Mutating a minibinder against a biotin/lipoyl attachment protein

The target was a biotin/lipoyl attachment protein from Trichococcus, possibly a single domain of it.

Target sequence: MKQTVTMPKINPKNDEVIFGIWTKNIGDSIAAGEVLFEVETDKVVSEVESNFNGVLVETLVKENDTVQTGEAIAIIDIL

Starting minibinder: SSEEEEEEERSREREIRRLKRYIKLLKRLIKNEDADREILKHHEKLYEKAMKSKDAKDPEVKKLLREIKRLLKIMKKLVKALEKLEGKNNNQ

In silico complex, binder last:
């Protein structure tokens, strides 16, 4: 079952992040709790973990994009 | 073995890009004097994690990790200096 992944709220004070890097390739299996991507927020880098078991089907954002909370960032296939 | 080599090269290139991003951020924080103990601890954790990665044996990755270590030493000195300035009467 394919689902859209949206950018979670990372910093409670700011809905905007700079997208850093995908730590998985398209086609990779993702286990819940695995780091899926990194974002740059203010003065730190935040690793964002997957809440799902599945496969990364498509990425919708790239490195250095400015991304808002709730914006669609990937499509996954849920196991 | 060609698929394995491509995956290893993608992993290596991804790690190089990741560490270059970390270096860029550290340099900006140092230049702007925009750091405190929490920020320093955060970046020390990123460094320690990167030291344990599978790509840490790669010569280019090692070079970038050495640069990050150098920048963290500079940031530590900066943080200590900023704390002393904020204290205003540090030698009571």
């Amino acid at each position: 079952m394919k689902q859209t992944v949206t950018m979670p709220k990372i910093n409670p004070k700011n809905d905007e992040v700079i997208f850093g890097i995908w730590t998985k390739n398209i086609g990779d299996s993702i286990a819940a709790g695995e780091v899926l991507f990194e974002v740059e927020t203010d003065k730190v880098v935040s690793e964002v973990e997957s809440n799902f078991n599945g496969v990364l089907v498509e990425t919708l954002v790239k490195e250095n994009d400015t991304v808002q909370t709730g914006e669609a960032i990937a499509i996954i296939d849920i196991l | 073995s060609s698929e394995e080599e491509e995956e290893e090269e993608r992993s290596r290139e991804r790690e190089i890009r990741r560490l270059k991003r970390y270096i860029k951020l550290l340099k900006r924080l140092i230049k702007n004097e925009d750091a405190d103990r929490e920020i320093l601890k955060h970046h020390e954790k990123l460094y320690e994690k990167a030291m344990k990665s599978k790509d840490a044996k790669d010569p280019e990755v090692k070079k970038l990790l050495r640069e990050i270590k150098r920048l963290l030493k500079i940031m530590k000195k900066l943080v200590k200096a900023l704390e002393k300035l904020e204290g205003k009467n540090n030698n009571q």

Every structure and outcome described here was inferred by computation, and none was observed in an experiment.

The first mutant, R10K/R14Q/L25K, scored far below the starting design, which remained the incumbent, or best design so far. All three mutations lay in the binder's first helix. Lys10 made no lasting contact, and Gln14 traded arginine's hydrogen bond to target Asn25 for one to the Trp22 backbone. Leu25 had rested against target Glu40 and Val44, whereas Lys25 reached the backbone of Thr41 and Asp42, and binder Arg28 lost its salt bridge to Glu40. A charge may have suited this partly nonpolar site poorly.

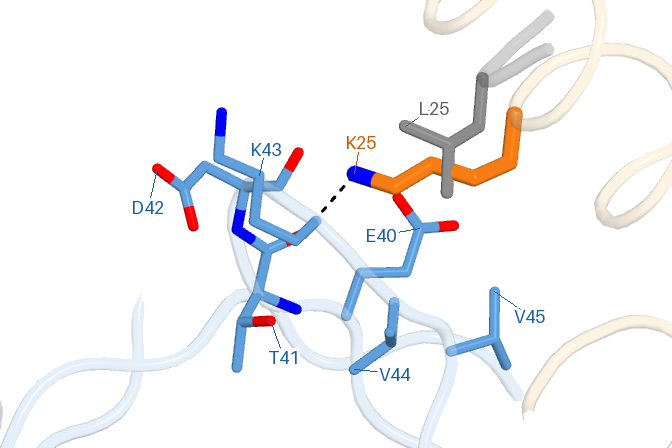
L25K is shown with target residues Glu40 through Val45, the old side chain in gray, the new one in orange and the target in blue. Only one of the repeated predictions is pictured each time, with dashes for its possible hydrogen bonds; the text goes by what most predictions agree on, which may be fewer bonds.

R14Y/Y22V/L46Y also fell far below the incumbent. Tyr14 kept the hydrogen bond to target Asn25 but no longer lay against Ile21 and Thr23. Binder Tyr22, in the first helix, had hydrogen-bonded to target Glu38 and covered Val45, which the short Val22 only grazed. Tyr46, in the second helix, took over the bond to Glu38, apparently without making up for the other changes.

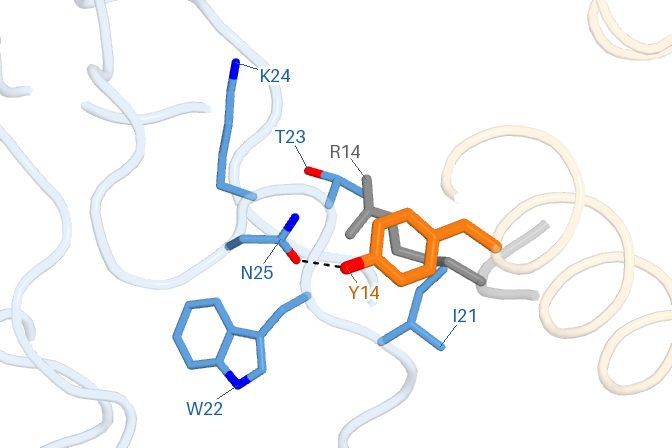
R14Y is shown with target Ile21, Thr23 and Asn25.

With R14Q/R21K/L29N, the design again scored far below the incumbent. Arg21, in the first helix, had lain over target Gly20 while pairing with Glu40 and hydrogen-bonding to Asn64. Lysine stayed over Gly20 but paired with Glu63 instead, perhaps because its single amino group cannot span partners as arginine's broad guanidinium can. Gln14 bonded to the target's Trp22 backbone, and Asn29 replaced leucine's packing on target Lys43 with a backbone hydrogen bond, while binder His43 lost its own bond there.

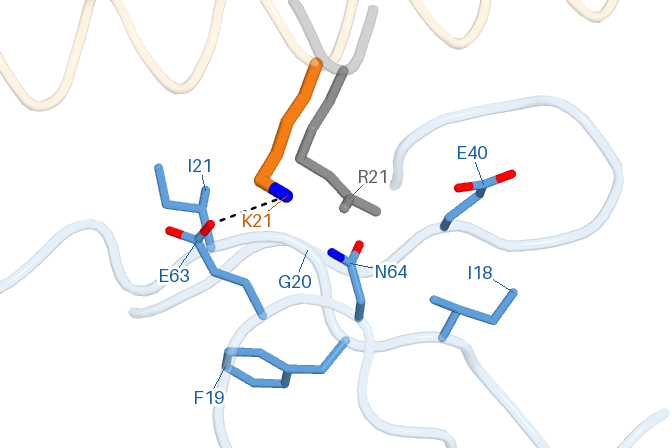
R21K is shown with target Gly20, Glu40, Glu63 and Asn64.

R14E/L25R/K49A landed far below the incumbent, and its placement on the target was too uncertain for contacts to be read. It brought a negative charge toward an acidic surface, put a charge in place of Leu25, and removed the second-helix lysine that had paired with target Glu47. Any of these could have contributed.

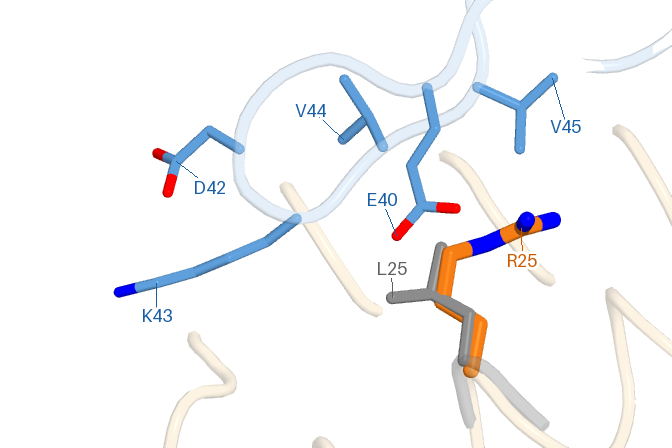
L25R, laid onto the earlier design's pose, is shown with target Glu40, Lys43 and Val44.

The mutant L25F/D34F/L46D scored far below the incumbent. Phe25 spread onto target Lys43 and Val45, but binder Tyr22 lost its bond to Glu38. In the loop between the first two helices, Phe34 gave up aspartate's salt bridge to target Lys43. Asp46 scarcely reached target Val45, which leucine had covered, and a carboxylate is in any case a poor partner for valine.

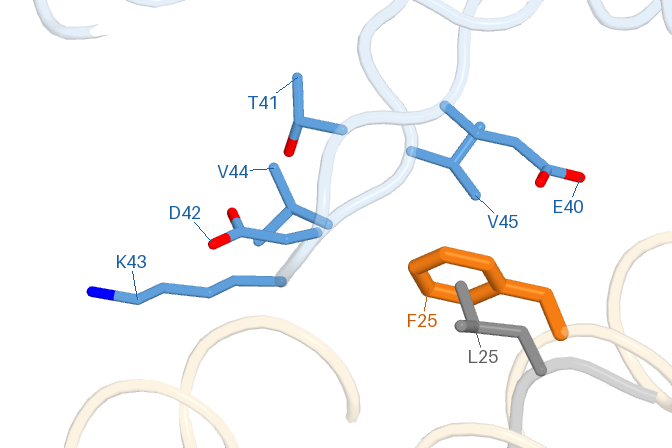
L25F is shown with target Glu40, Lys43, Val44 and Val45.

R14Y/R28H/H42Y came in far below the incumbent, with no reliable bound arrangement. Histidine is shorter than arginine and mostly neutral, so it was unlikely to preserve the first-helix salt bridge from position 28 to target Glu40. Binder His42, in the second helix, had nestled against target Val44 and Val45 and hydrogen-bonded to the Val45 backbone. Tyrosine may have been too large for so close an approach.

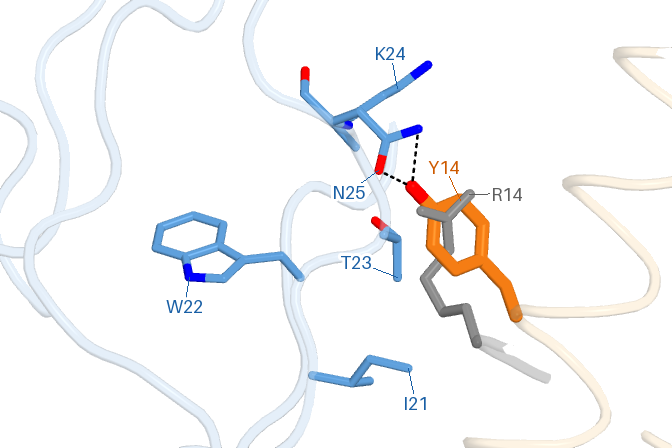
R14Y is shown beside target residues Ile21 through Asn25.

For R10F/R14K/H43F, the score was far below the incumbent's. Phe10 settled against target Asn25, and Lys14 hydrogen-bonded to both Asn25 and the Trp22 backbone. In the second helix, however, Phe43 could not reproduce histidine's hydrogen bond to the backbone of target Lys43. That loss was a plausible cost, since a backbone group enclosed in an interface needs a polar partner to replace water.

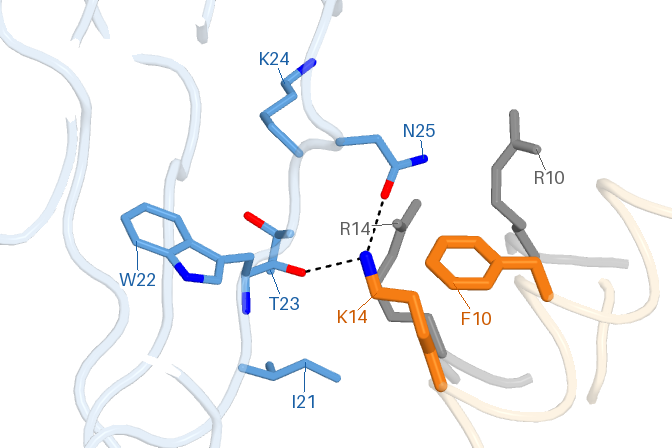
R14K and R10F are shown with target Ile21, Trp22 and Asn25.

L25F/E44R/K54E scored below the incumbent, though less severely. Binder positions 44, in the second helix, and 54, in a loop, had no persistent target contact before or after, making this a cleaner view of Phe25. The ring again touched more of the target than leucine had, and again binder Tyr22 lost its bond to Glu38 and His42 its packing on Val45. The ring probably disturbed its neighbors, although the two charge reversals could also have mattered.

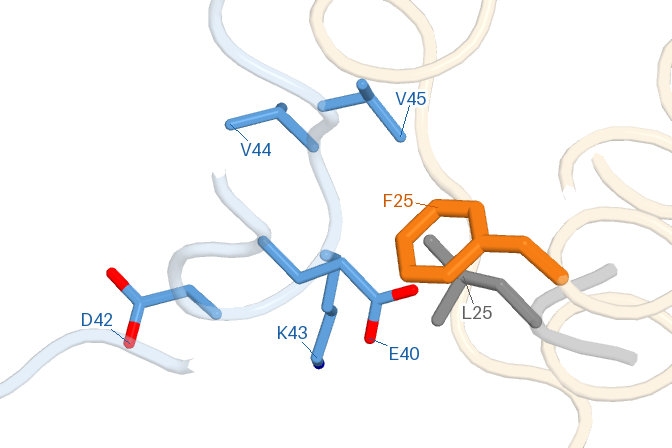
L25F is shown with target Glu40 and Lys43 through Val45.

Y22F/L29W/H42M dropped far below the incumbent and yielded no trustworthy model of the complex. Phe22 lacked the hydroxyl that had bonded to target Glu38, and Met42 lacked a side-chain donor for the target's Val45 backbone. Trp29 also added considerable bulk where leucine had met target Lys43.

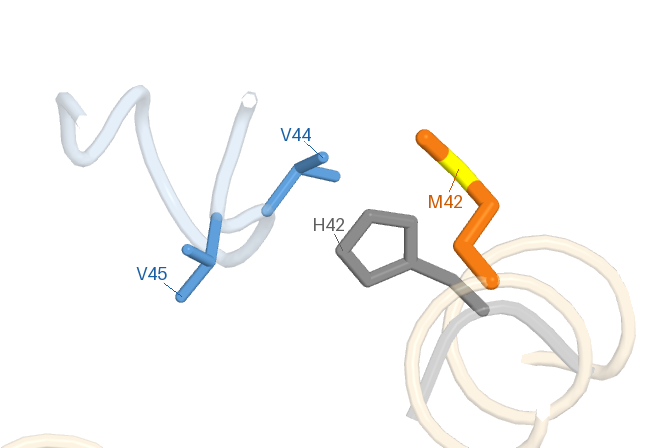
H42M is shown with target Val44 and Val45.

R18S/Y22A/K49Q likewise scored far below the incumbent. Arg18, in the first helix, had formed a salt bridge with target Glu38, which serine reduced to a hydrogen bond. Ala22 and Gln49 fell out of regular contact altogether. The binder thus lost its charge pairing with both Glu38 and Glu47, suggesting that these acidic strand residues favored long, positive partners.

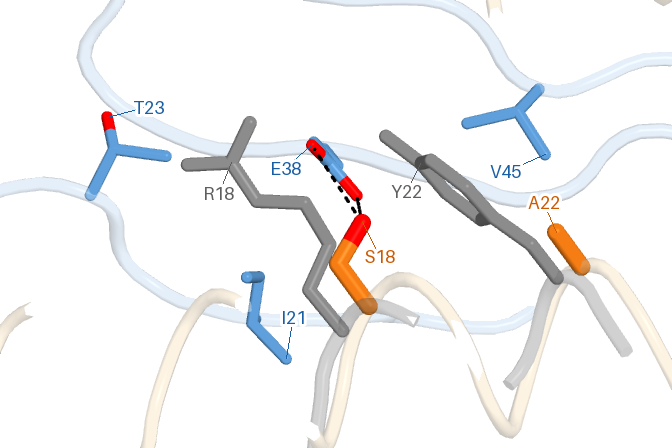
R18S and Y22A are shown with target Glu38 and Val45.

The result for R10M/L25D/L46K was far below the incumbent, and the binder could not be placed with confidence. Met10 altered only the edge of the interface, but the other mutations charged two leucine positions that had covered target Val44 and Val45. Asp25 might also have been repelled by target Glu40.

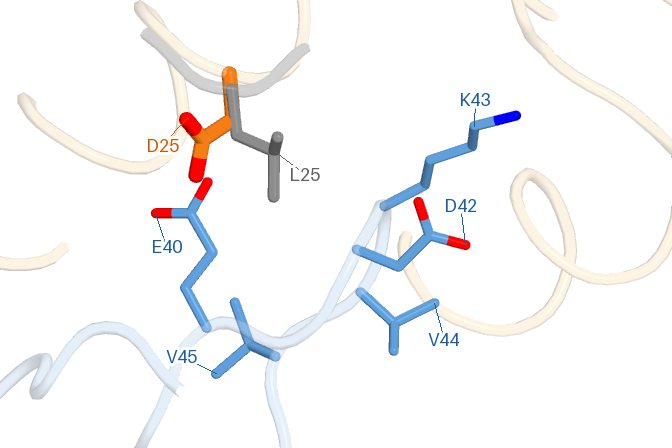
L25D, laid onto the earlier design's pose, is shown with target Glu40 and Val44.

R17H/R18H/H42W scored far below the incumbent, again without a dependable complex. The adjacent first-helix arginines had paired with target Glu63 and Glu38, and histidines offered neither their reach nor their steady charge. Trp42, like Tyr42 earlier, may have crowded the target's Val44 and Val45.

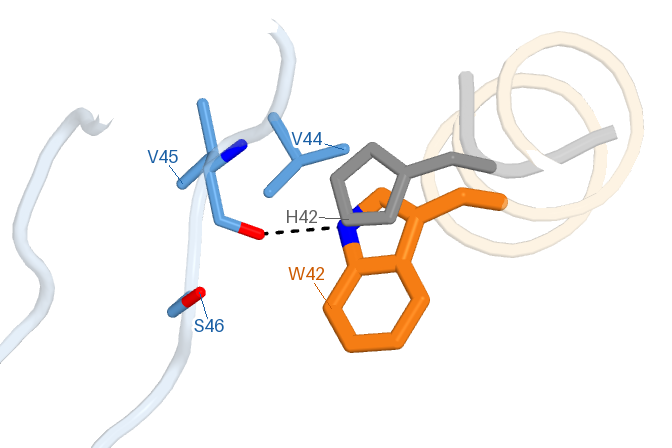
H42W is shown with target Val44, Val45 and Ser46.

R14K/Y22F/L29I ended up far below the incumbent, its position on the target unresolved. Each mutation was chemically conservative, yet Phe22 removed the donor to target Glu38, and Ile29 changed the shape presented to target Lys43. Lys14 had been compatible with a defined complex before, but without contacts to inspect, the cause remained open.

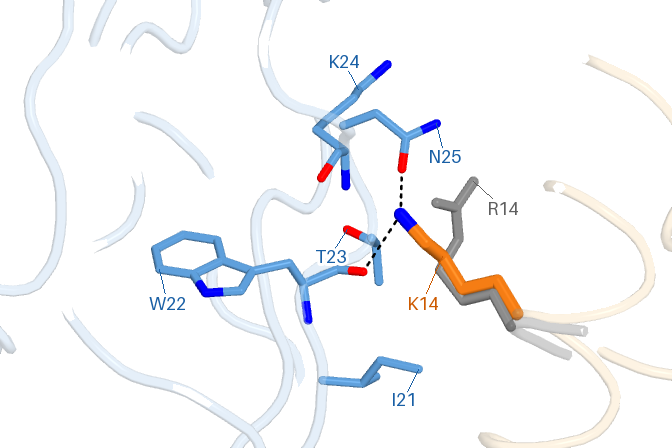
R14K is shown with target Ile21, Trp22, Thr23 and Asn25.

R10K/R21E/I39L scored far below the incumbent too. Lys10 brushed target Asn25 as arginine had, and Leu39, in the second helix, kept isoleucine's contact with target Lys43. Glu21, however, lost the links to target Gly20, Glu40 and Asn64 and brought its negative charge close to Glu63. This charge reversal was the likeliest cause.

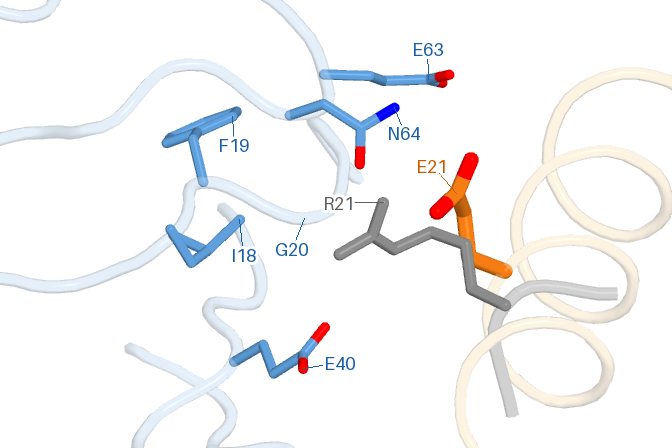
R21E is shown with target Gly20, Glu40, Glu63 and Asn64.

R10Y/Y22F/R28K left the score far below the incumbent's. Tyr10 lay against target Asn25, and Lys28 preserved the salt bridge to Glu40. Phe22 made no sustained contact, and binder His43 exchanged its bond to the target's Lys43 backbone for packing on Val44. An aromatic ring alone seemed insufficient at position 22, which faced a carboxylate.

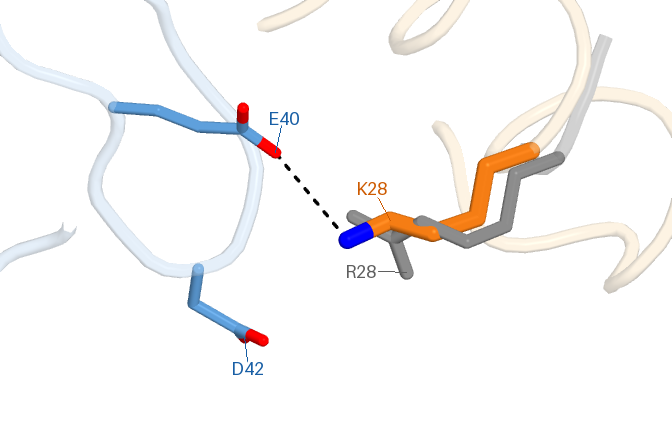
R28K is shown with target Glu40 and Asp42.

R18W/L25V/K49N scored far below the incumbent and gave no convincing bound model. Trp18 and Asn49 removed the positive partners of target Glu38 and Glu47, a pairing also lost in R18S/Y22A/K49Q. Val25 stayed nonpolar but may have been too short to reach target Glu40 and Val44, and valine also favors helices less than leucine does.

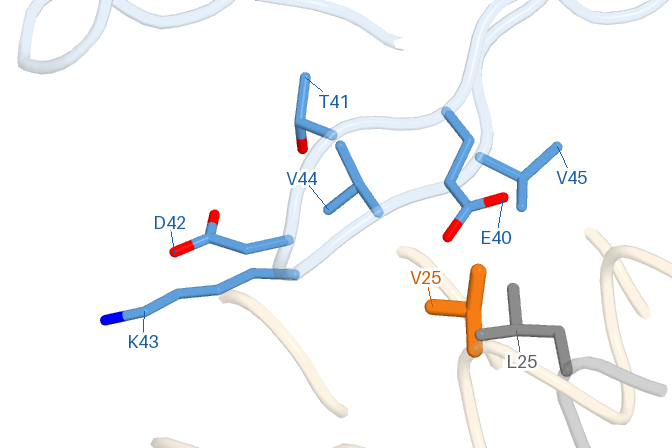
L25V is shown with target Glu40 and Val44.

R10K/R14I/Y22R scored above the incumbent and replaced it. Arg22 formed salt bridges with both target Glu38 and Glu47, where tyrosine had offered a neutral hydrogen bond to Glu38 and packing on Val45. Lys10 remained peripheral. Ile14 kept contact with target Thr23 but gave up Ile21 and Asn25, while binder Arg17 and Arg18 now lay against Ile21. Arg14 was therefore replaceable, despite its mutation in many lower-scoring designs. The added charge pairing was the most plausible benefit, although no mutant isolated it.

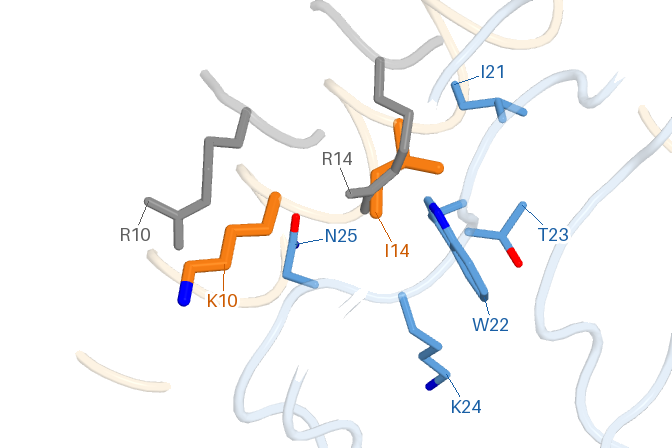
R14I and R10K are shown with target Ile21, Thr23 and Asn25.

R17K/I39A/H42N, built on that design, scored above the new incumbent and was carried forward. Lys17 kept arginine's packing on target Ile21 and salt bridge to Glu63, and Ala39 still touched Lys43. Asn42 preserved the contact with target Val44 and the hydrogen bond to the Val45 backbone. Elsewhere, binder Asp36 gained a salt bridge to target Lys43 and Leu46 met Glu47, though binder Asp34 stopped packing on Lys43 and drew near the like-charged Asp42. Smaller side chains may have let the second helix settle better, but the contacts did not single out a cause.

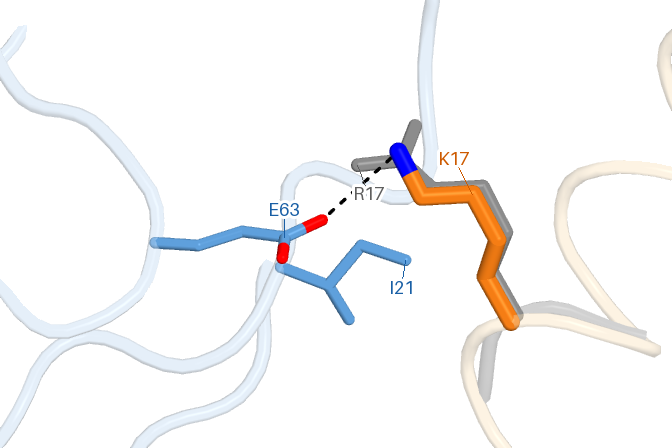
R17K is shown with target Ile21 and Glu63.

The best design overall thus carried R10K/R14I/R17K/Y22R/I39A/H42N. It scored far above the start, and its interface was predicted with confidence.

Final sequence: SSEEEEEEEKSREIEIKRLKRRIKLLKRLIKNEDADREALKNHEKLYEKAMKSKDAKDPEVKKLLREIKRLLKIMKKLVKALEKLEGKNNNQ

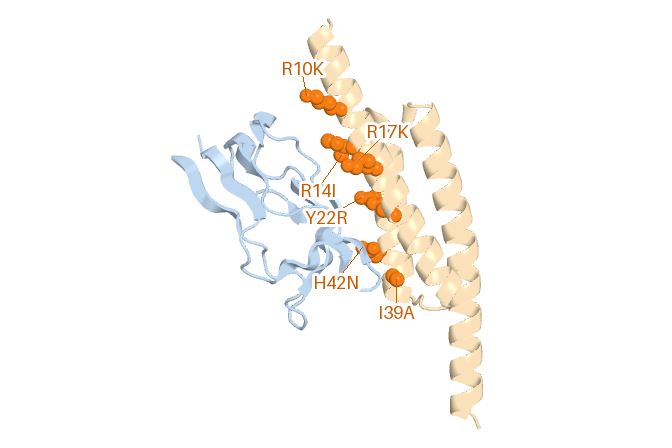
The final complex is shown with the target in pale blue, the binder in pale orange and the side chains that differ from the start as orange spheres.

For this target, the predictions favored long, positive side chains facing its glutamates. Binder Arg18 and Arg22 paired with Glu38 and Glu47, Lys49 with Glu47, Arg21 with Glu40, and lysine or arginine at position 17 with Glu63. Target Lys43 was the exception, taking binder Asp34 and Asp36 as partners, with Leu29 and Ala39 alongside. Compact polar side chains, Asn42 and His43, suited the target backbone at Val45 and Lys43. Leucine remained the preferred residue at binder positions 25 and 46, near target Glu40 and Val45, while Ile14 served against Thr23 and position 10 made little contact.

The predictions disfavored designs with an acid at binder position 21, neutral residues at 18 and 49, a nonpolar residue at 22, a charge or a different size at 25, or a bulky or nonpolar residue at 42. Because mutations always came in groups, these preferences were inferences from recurring patterns and modelled contacts.